A surface that sets acidic side chains beside a nonpolar patch poses a double problem: a binder must cover the patch without stranding the charges away from water. Such a site on a DUF6993 domain-containing protein from Arthrobacter was the target of an antibody Fv, whose heavy chain (HC) and light chain (LC) are each numbered sequentially here.

Target sequence: MPATTETAEPAVQTAEASAVEVAERHVRDQLEKLAASSPRPNESQMLKAMTAAGFAEDDIEVSADITPTGLAVDAIEAAAPVDEQCIIGQVREGEVAMSVLPVLPGGNCFVGNGS

Starting Fv: VH: EVQLVESGGGLVKPGGSLRLSCAASGFNILLSRLHWVRQAPGKGLEWVSSIHSSYSPPYYADSVKGRFTISRDNSGNSLFLQMNSLRVEDTAVYYCARNGGVRSNRGGFGYLGNWGQGTLVTVSS VL: QSVLTQTPSASGTPGQRVTISCSGSRSILETNPIYWFQQFPGAAPQLLIYRDNNRPSGVPARFSGSKSDTSASLAISGLRSEDEAHYYCAARYNSSSRPVFGGGTKVTVL

Here is the predicted structure of the unmutated complex.
């Protein structure tokens, strides 16, 4: 069965997953593996999971939620860009949540960490 | 660590064809915007072509449009430049480059932050 | 299409400050961040300054960038012999995200 659509003339096709969709799936897979063994992973573990998903270290942001009073919350997030979209994965008590949001005006994915 | 290694350059006559390769490691090429940039001997840098996600067609400089084709092989993590109908003015060192290469901070992500060593293409009659 | 223009050469003695300019149309400079690349003979370009005035890790503080609405500048303070290289400015073209390069400036250390 001919399966390749990676020709010299690229085209937008509804049958192929986009780079954003591929990245989201890869990040989800890696974070779910991590969360299964480490329900509250640290920054280093999040960074390693994102590199396993295919991102270079210098393209990865890692952040943790902090309450308005400055106390740490039981969630940690990682993000990396694909084109002009940030692929964001959160691990909270062993549960993974994904989102895709536009890159911020400053060119980063997380508010306050890139200032 | 990110590495980009070009190959496939050589001597070719005008009107001939050549295919350049750029082997990537340290990142998945599907997830980065990639470029070919060339530099004629003793001259400046000239953008040739860029490839994006599967949703966007690639871009080409007017001087190469219709003759050059950029592509990638995600399974082999490689970028290609098929060069047809070569002309003497296509003689240059050809580099592949990717966006990124700078840790995200106040100024944002990098742009053309990783480059290969280049491969020389000589077109002469 | 807009072109970034650099003077072809600049020179200084060790310890001096050298400034390289990169001129372009207002439409390019007002809306696009400017990047600077250093290229030694026989080597690939390397990113020196990103988004007008930010240094990547490992780039010495003696390199600094600035931008106005009609030009961008790279300054090298405390010039050293190892700074002898070609320097290129570049912009990210808004609609295609493709790079546009200046013609380059050869810096000579006397």
């Amino acid at each position: 069965m001919p399966a390749t659509t990676e020709t010299a003339e690229p085209a937008v096709q509804t049958a192929e997953a986009s780079a954003v969709e591929v990245a989201e799936r890869h990040v989800r897979d890696q974070l779910e593996k991590l969360a299964a063994s480490s329900p509250r992973p640290n920054e280093s573990q999040m960074l390693k999971a994102m590199t396993a998903a295919g991102f270079a270290e210098d393209d990865i942001e890692v952040s943790a939620d902090i309450t308005p009073t400055g106390l740490a919350v039981d969630a940690i997030e990682a993000a990396a860009p694909v084109d002009e979209q940030c692929i964001i994965g959160q691990v909270r008590e062993g549960e993974v949540a994904m989102s895709v949001l536009p890159v911020l005006p400053g060119g980063n994915c997380f508010v306050g960490n890139g200032s | 660590e990110v590495q980009l290694v070009e190959s496939g350059g050589g001597l070719v006559k005008p009107g001939g064809s050549l295919r350049l390769s750029c082997a990537a490691s340290g990142f998945n090429i599907l997830l980065s915007r990639l470029h070919w940039v060339r530099q004629a001997p003793g001259k400046g840098l000239e953008w040739v072509s860029s490839i994006h996600s599967s949703y966007s067609p690639p871009y080409y400089a007017d001087s190469v449009k219709g003759r050059f084709t950029i592509s990638r092989d995600n399974s082999g993590n490689s970028l290609f430049l098929q060069m047809n109908s070569l002309r003497v003015e296509d003689t240059a060192v050809y580099y592949c480059a990717r966006n990124g290469g700078v840790r995200s901070n106040r100024g944002g992500f990098g742009y053309l932050g990783n480059w290969g060593q280049g491969t020389l293409v000589t077109v002469s009659s | 299409q807009s072109v970034l223009t650099q003077t072809p050469s600049a020179s200084g003695t060790p310890g001096q400050r050298v400034t390289i300019s990169c001129s372009g149309s207002r439409s390019i400079l007002e809306t696009n961040p400017i990047y600077w690349f250093q290229q030694f003979p026989g080597a690939a370009p390397q990113l020196l300054i990103y988004r007008d005035n930010n240094r990547p890790s490992g780039v010495p503080a003696r390199f600094s960038g600035s931008k106005s609405d009609t030009s961008a500048s790279l300054a090298i303070s405390g010039l050293r012999s190892e700074d002898e290289a070609h320097y290129y400015c570049a912009a990210r073209y808004n609609s295609s995200s493709r790079p546009v390069f200046g013609g380059g400036t050869k810096v000579t250390v006397l």

All structures and effects on binding described here came from computational prediction, and none from a laboratory measurement.

At the outset, HC L30 and L31 lay against the target's helix around V22 and A23, while HC F109 rested on its strand residue P81. HC R33, HC R98 and LC R92 formed salt bridges with target D83, D59 and E84, respectively. Each step edited the best design so far, called the template.

The first step, HC L30I, altered a CDR-H1 leucine that leaned on target V22. The variant was predicted to be as good a binder as the template. The pose shifted and isoleucine only grazed target A19, suggesting that the leucine's exact fit mattered little.

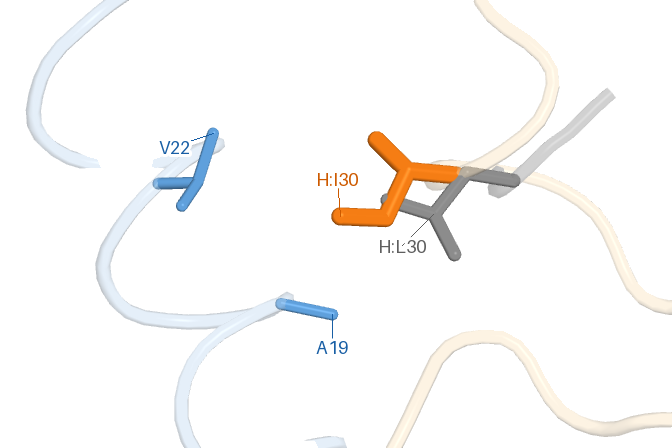
HC L30I near target A19 and V22, with the old side chain in gray, the new in orange and target residues in blue. Only one of the repeated predictions is pictured each time, with dashes for its possible hydrogen bonds; the text goes by what most predictions agree on, which may be fewer bonds.

HC G100M replaced a CDR-H3 glycine that brushed target D59. It brought a large loss of predicted affinity. No reliable pose emerged, so the cause was uncertain; the loop may have needed glycine's small size or backbone freedom.

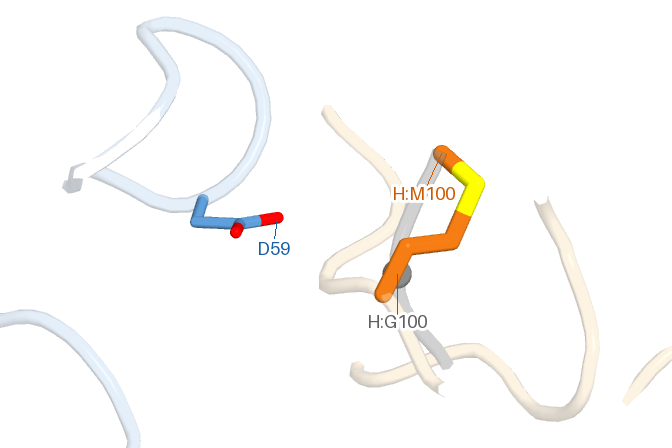
HC G100M beside target D59.

LC I34V shortened a CDR-L1 residue that had no stable contact with the target. Judged against the template, it conferred no appreciable change in modelled binding. Valine likewise stayed clear of the target.

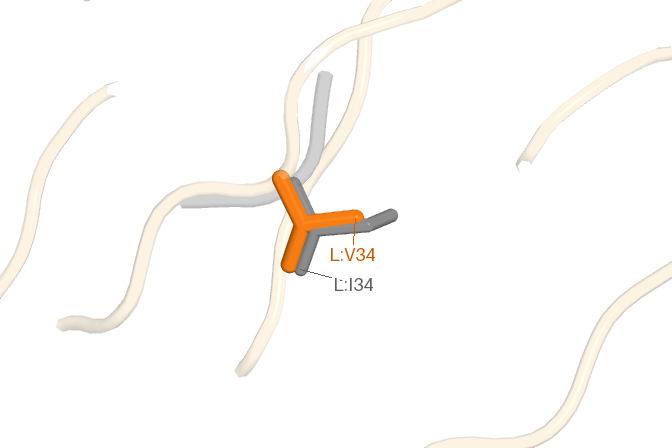
LC I34V, with the old binder superposed on the new pose and no target residue near enough to draw.

HC F109M exchanged a CDR-H3 ring that contacted target P81, G107, N108 and C109. The variant's predicted grip was tighter, and it became the template. Methionine lay against target P81 and E84 and kept the backbone hydrogen bond to G107, while LC R51 gained a hydrogen bond to the backbone of target G106. A flexible side chain perhaps let both chains settle better against this loop.

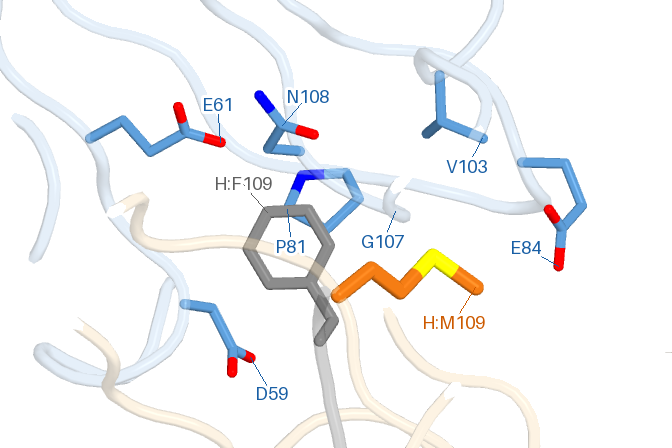
HC F109M among target residues including P81, E84, G107 and N108.

HC L31F enlarged a CDR-H1 side chain that touched target A23, G54, F55 and V82. Computed binding strength was far higher than for the template, and the edit was carried forward. The ring kept those neighbors and reached target V22 and H26, probably filling the largely nonpolar hollow more completely. Elsewhere, HC R33 gained a salt bridge with target E84, and HC Y55 let go of target S18.

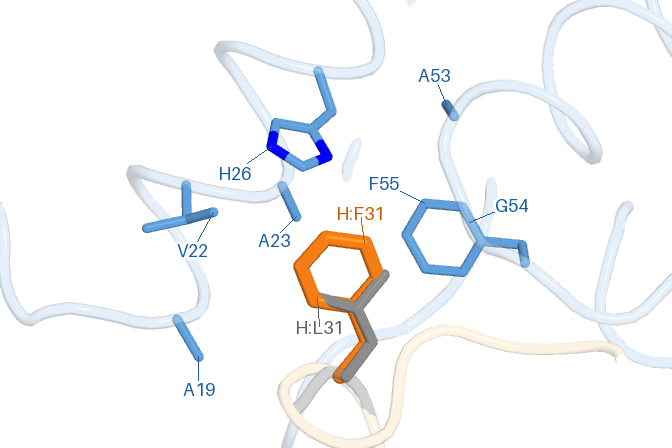
HC L31F with target residues including V22, A23, H26, G54 and F55.

HC F31N/V102Q replaced that ring along with a CDR-H3 valine that skimmed target D58. The variant was predicted to be a far worse binder than the template. It adopted a different pose, with HC N31 making a backbone hydrogen bond to target E57 and HC Q102 finding no lasting partner. Vacating the hollow was a plausible cause, though neither edit was tested alone.

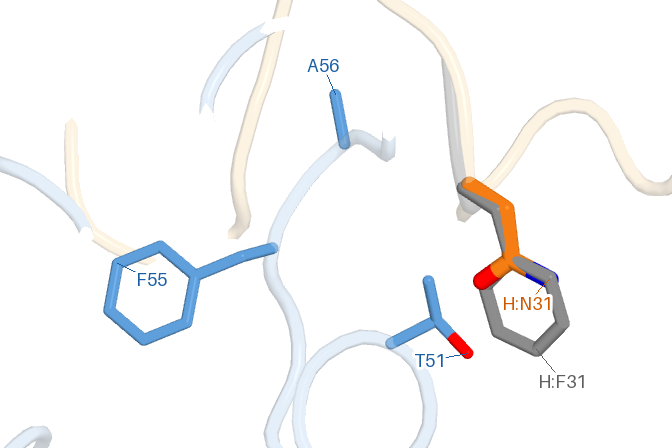
HC F31N near target T51, F55 and A56, with the old binder superposed on the new pose.

HC S54Y/G108N changed a CDR-H2 serine whose backbone hydrogen-bonded to target D83, and a CDR-H3 glycine in light contact with target G106, G107 and N108. The pair brought a loss of predicted affinity. HC Y54 gave up the hydrogen bond and merely brushed target Q13 and A19, while HC N108 met target P81. Added bulk at either position could have been responsible.

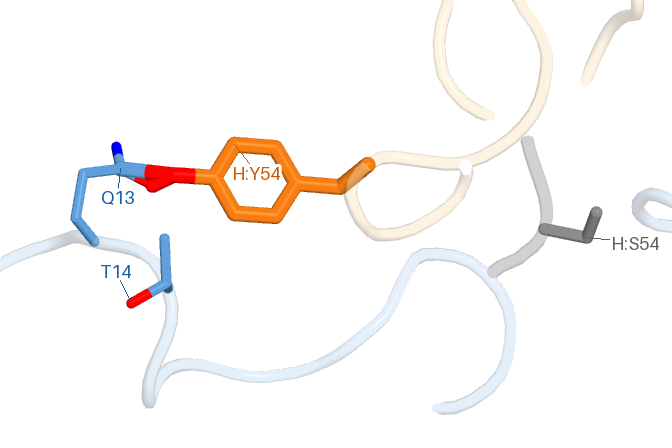
HC S54Y near target Q13 and T14, with the old binder superposed on the new pose.

HC G26P/N28R altered a CDR-H1 glycine that grazed target F55 and A56, and an asparagine bonded backbone to backbone with target G54. Judged against the template, it conferred diminished binding in the prediction. HC R28 kept that bond and reached target H26, while HC P26 lost steady contact. Proline may have constrained the loop unfavorably, but the contacts did not settle the matter.

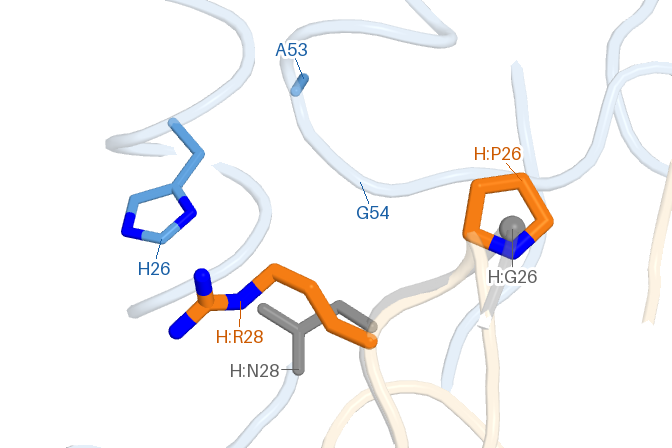
HC G26P/N28R beside target H26, A53 and G54.

HC F31V/Y55S shrank both the ring in the hollow and a CDR-H2 tyrosine that just reached target Q13. The variant's expected grip was far looser. It had no dependable pose to interpret, although valine was plausibly too short for the space that phenylalanine had filled.

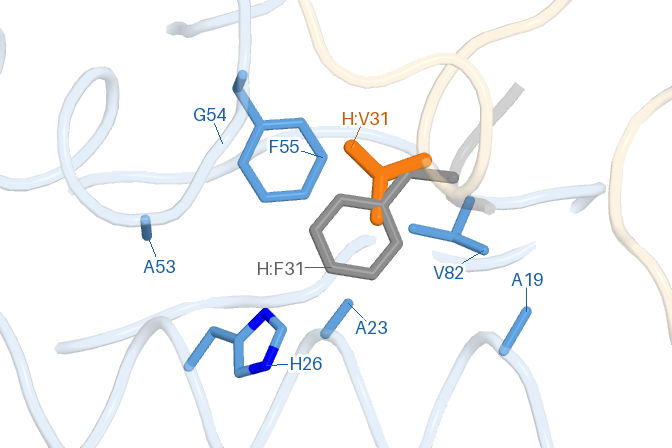
HC F31V with target residues including A23, H26, F55 and V82.

HC R98K swapped the CDR-H3 cation paired with target D59. Predicted binding strength was about level with the template. Lysine preserved the salt bridge, so either cation apparently served. The backbone hydrogen bond from HC S54 to target D83 disappeared without evident cost.

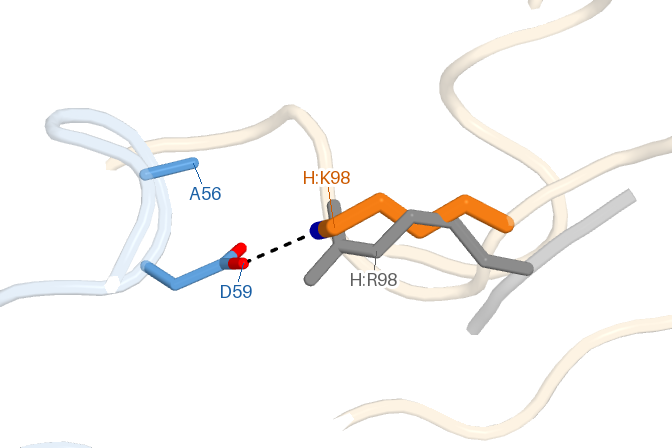
HC R98K beside target A56 and D59.

HC F27W enlarged a CDR-H1 ring resting on target A56. The variant was computed to be as good a binder as the template. Tryptophan rested on the same alanine, which presumably offered little more surface to cover. HC Y55 regained target S18, while HC R33 lost its bridge to target E84.

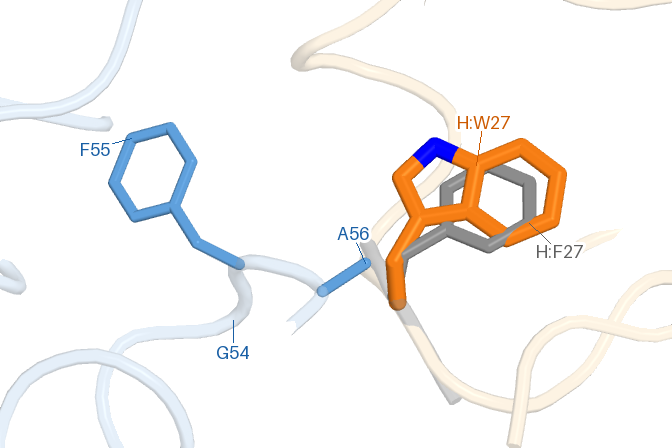
HC F27W near target G54, F55 and A56.

HC F27Y/R33E changed the same ring and reversed the charge of the arginine bridging target D83 and E84. Predicted affinity stayed roughly at parity. Tyrosine kept the contact with target A56, but HC E33 now placed a negative charge near target D83. The contacts did not explain this tolerance; the bridges may have gained little over hydration, or the two edits may have offset each other.

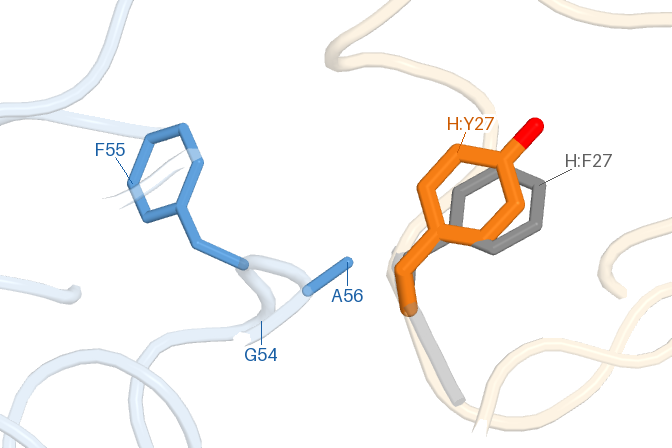
HC F27Y near target G54, F55 and A56.

HC S53W replaced a CDR-H2 serine that hydrogen-bonded to target D83. Judged against the template, it conferred weaker modelled binding. Tryptophan pressed against target A19 and D83, the pose shifted, and both the HC S54 bond to D83 and the HC R33 bridge to E84 were lost. The position seemed too cramped for the ring.

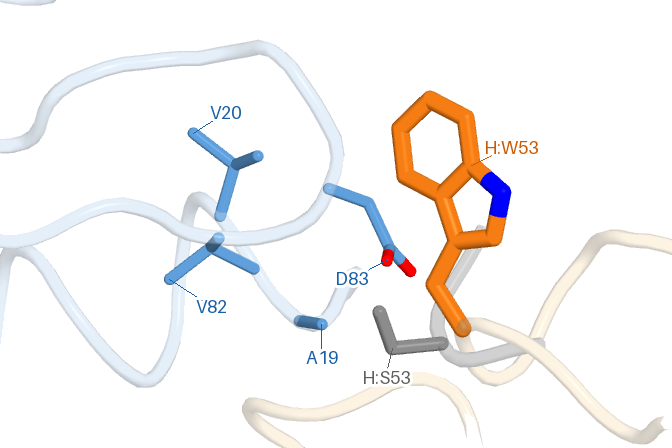
HC S53W among target A19, V20, V82 and D83.

HC S53R put a cation in place of that same hydrogen-bonding serine. The variant's predicted grip was looser than the template's. Arginine did form a salt bridge with target D83, but the HC S54 backbone bond was lost again. Since tryptophan had also fared poorly, size probably outweighed charge here.

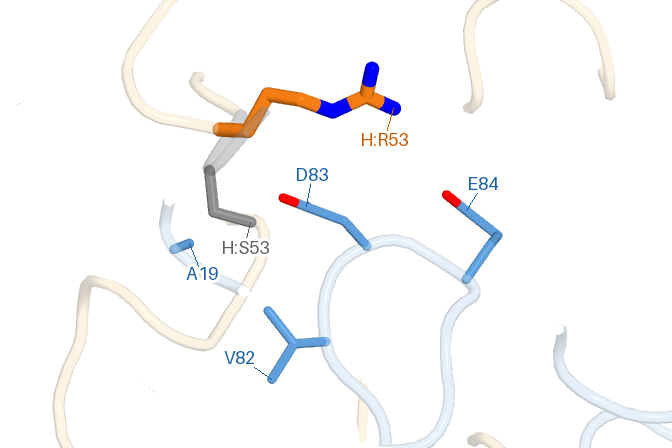
HC S53R among target A19, V82, D83 and E84.

HC G26M added a side chain to the glycine at the fringe of target F55 and A56. Computed binding strength seemed level with the template. The pose shifted, yet methionine made only the same glancing contacts and apparently buried little new surface.

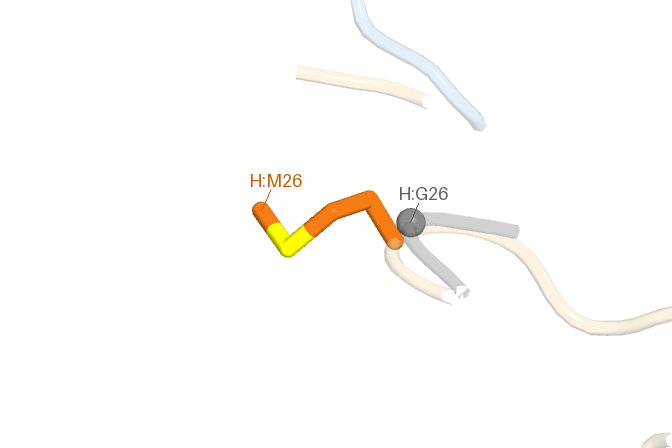
HC G26M, with no target residue near enough to draw.

HC F31M/G108T replaced the ring in the hollow and the glycine alongside target G106 to N108. The variant was predicted to be a far worse binder than the template. In a shifted pose, HC M31 retained target A23, H26 and F55 but lost V22, G54 and V82, while HC T108 skimmed target D58, D59 and G107. Poorer filling of the hollow fitted the other replacements of HC F31, although threonine might have shared the blame.

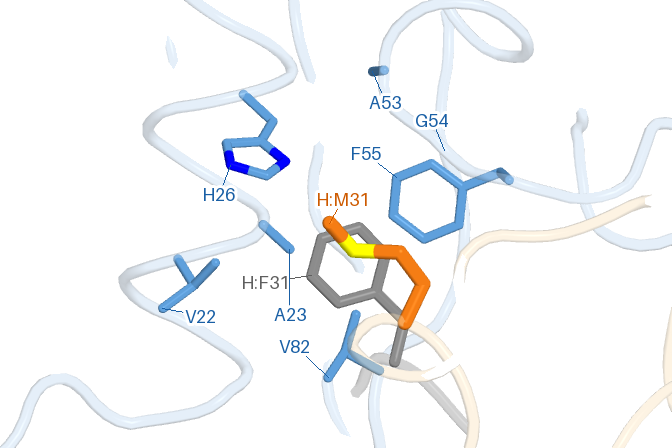
HC F31M with target residues including V22, A23, H26, F55 and V82.

HC S54D/Y55G altered the serine whose backbone bonded to target D83 and the tyrosine that grazed target Q13. It brought a gain in predicted affinity and became the template. HC D54 kept the backbone bond despite setting like charges close together, HC G55 made no steady contact, and HC S53 now bonded to D83 through its backbone instead of its side chain. The contacts did not account for the gain; glycine might have relaxed the turn, but neither edit was isolated.

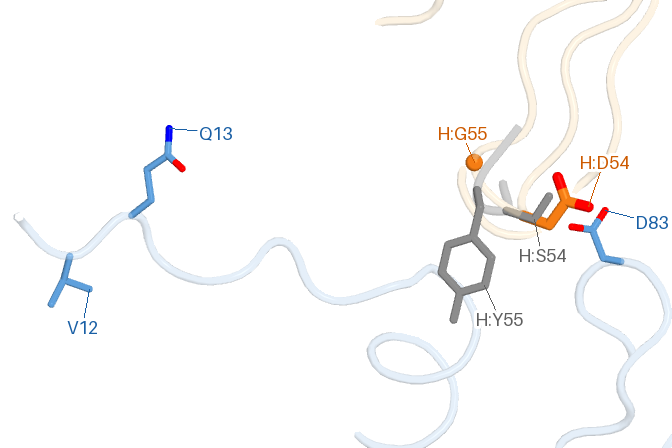
HC S54D/Y55G near target V12, Q13 and D83.

This design, carrying HC L31F/S54D/Y55G/F109M, was the best overall. It had a confidently modelled interface and was predicted to bind far better than the starting Fv.

Final Fv: VH: EVQLVESGGGLVKPGGSLRLSCAASGFNILFSRLHWVRQAPGKGLEWVSSIHSDGSPPYYADSVKGRFTISRDNSGNSLFLQMNSLRVEDTAVYYCARNGGVRSNRGGMGYLGNWGQGTLVTVSS VL: QSVLTQTPSASGTPGQRVTISCSGSRSILETNPIYWFQQFPGAAPQLLIYRDNNRPSGVPARFSGSKSDTSASLAISGLRSEDEAHYYCAARYNSSSRPVFGGGTKVTVL

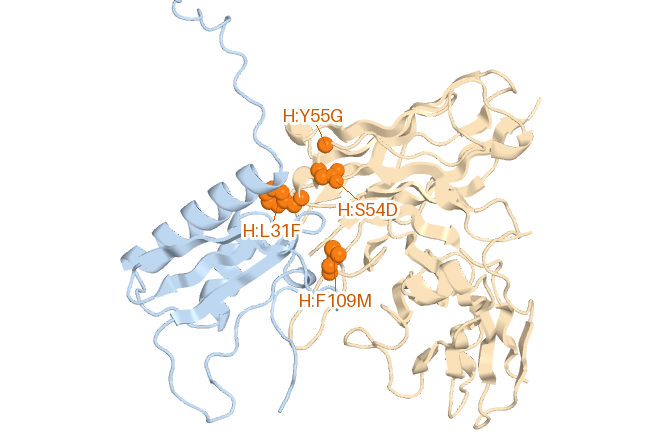
The final complex, with the target in pale blue, the binder in pale orange and side chains that differ from the start as orange spheres.

Above all, the predictions favored phenylalanine at HC 31, in the hollow lined by target V22, A23, G54, F55 and V82. They also preferred methionine to phenylalanine at HC 109 against target P81, and aspartate with glycine at HC 54 and 55, as a pair. Backbone hydrogen bonds to target G54, D83 and G107 completed the fit, along with HC R98, HC R103 and LC R92 facing the target's acidic residues. Lysine served equally at HC 98, and each aromatic tried at HC 27 was tolerated.

The predictions disfavored bulky residues at HC 53, methionine at HC 100 and, within paired edits, replacing HC F31, enlarging HC G108 or combining HC P26 with R28. Despite the site's acidity, they rewarded a close fit more than added positive charge.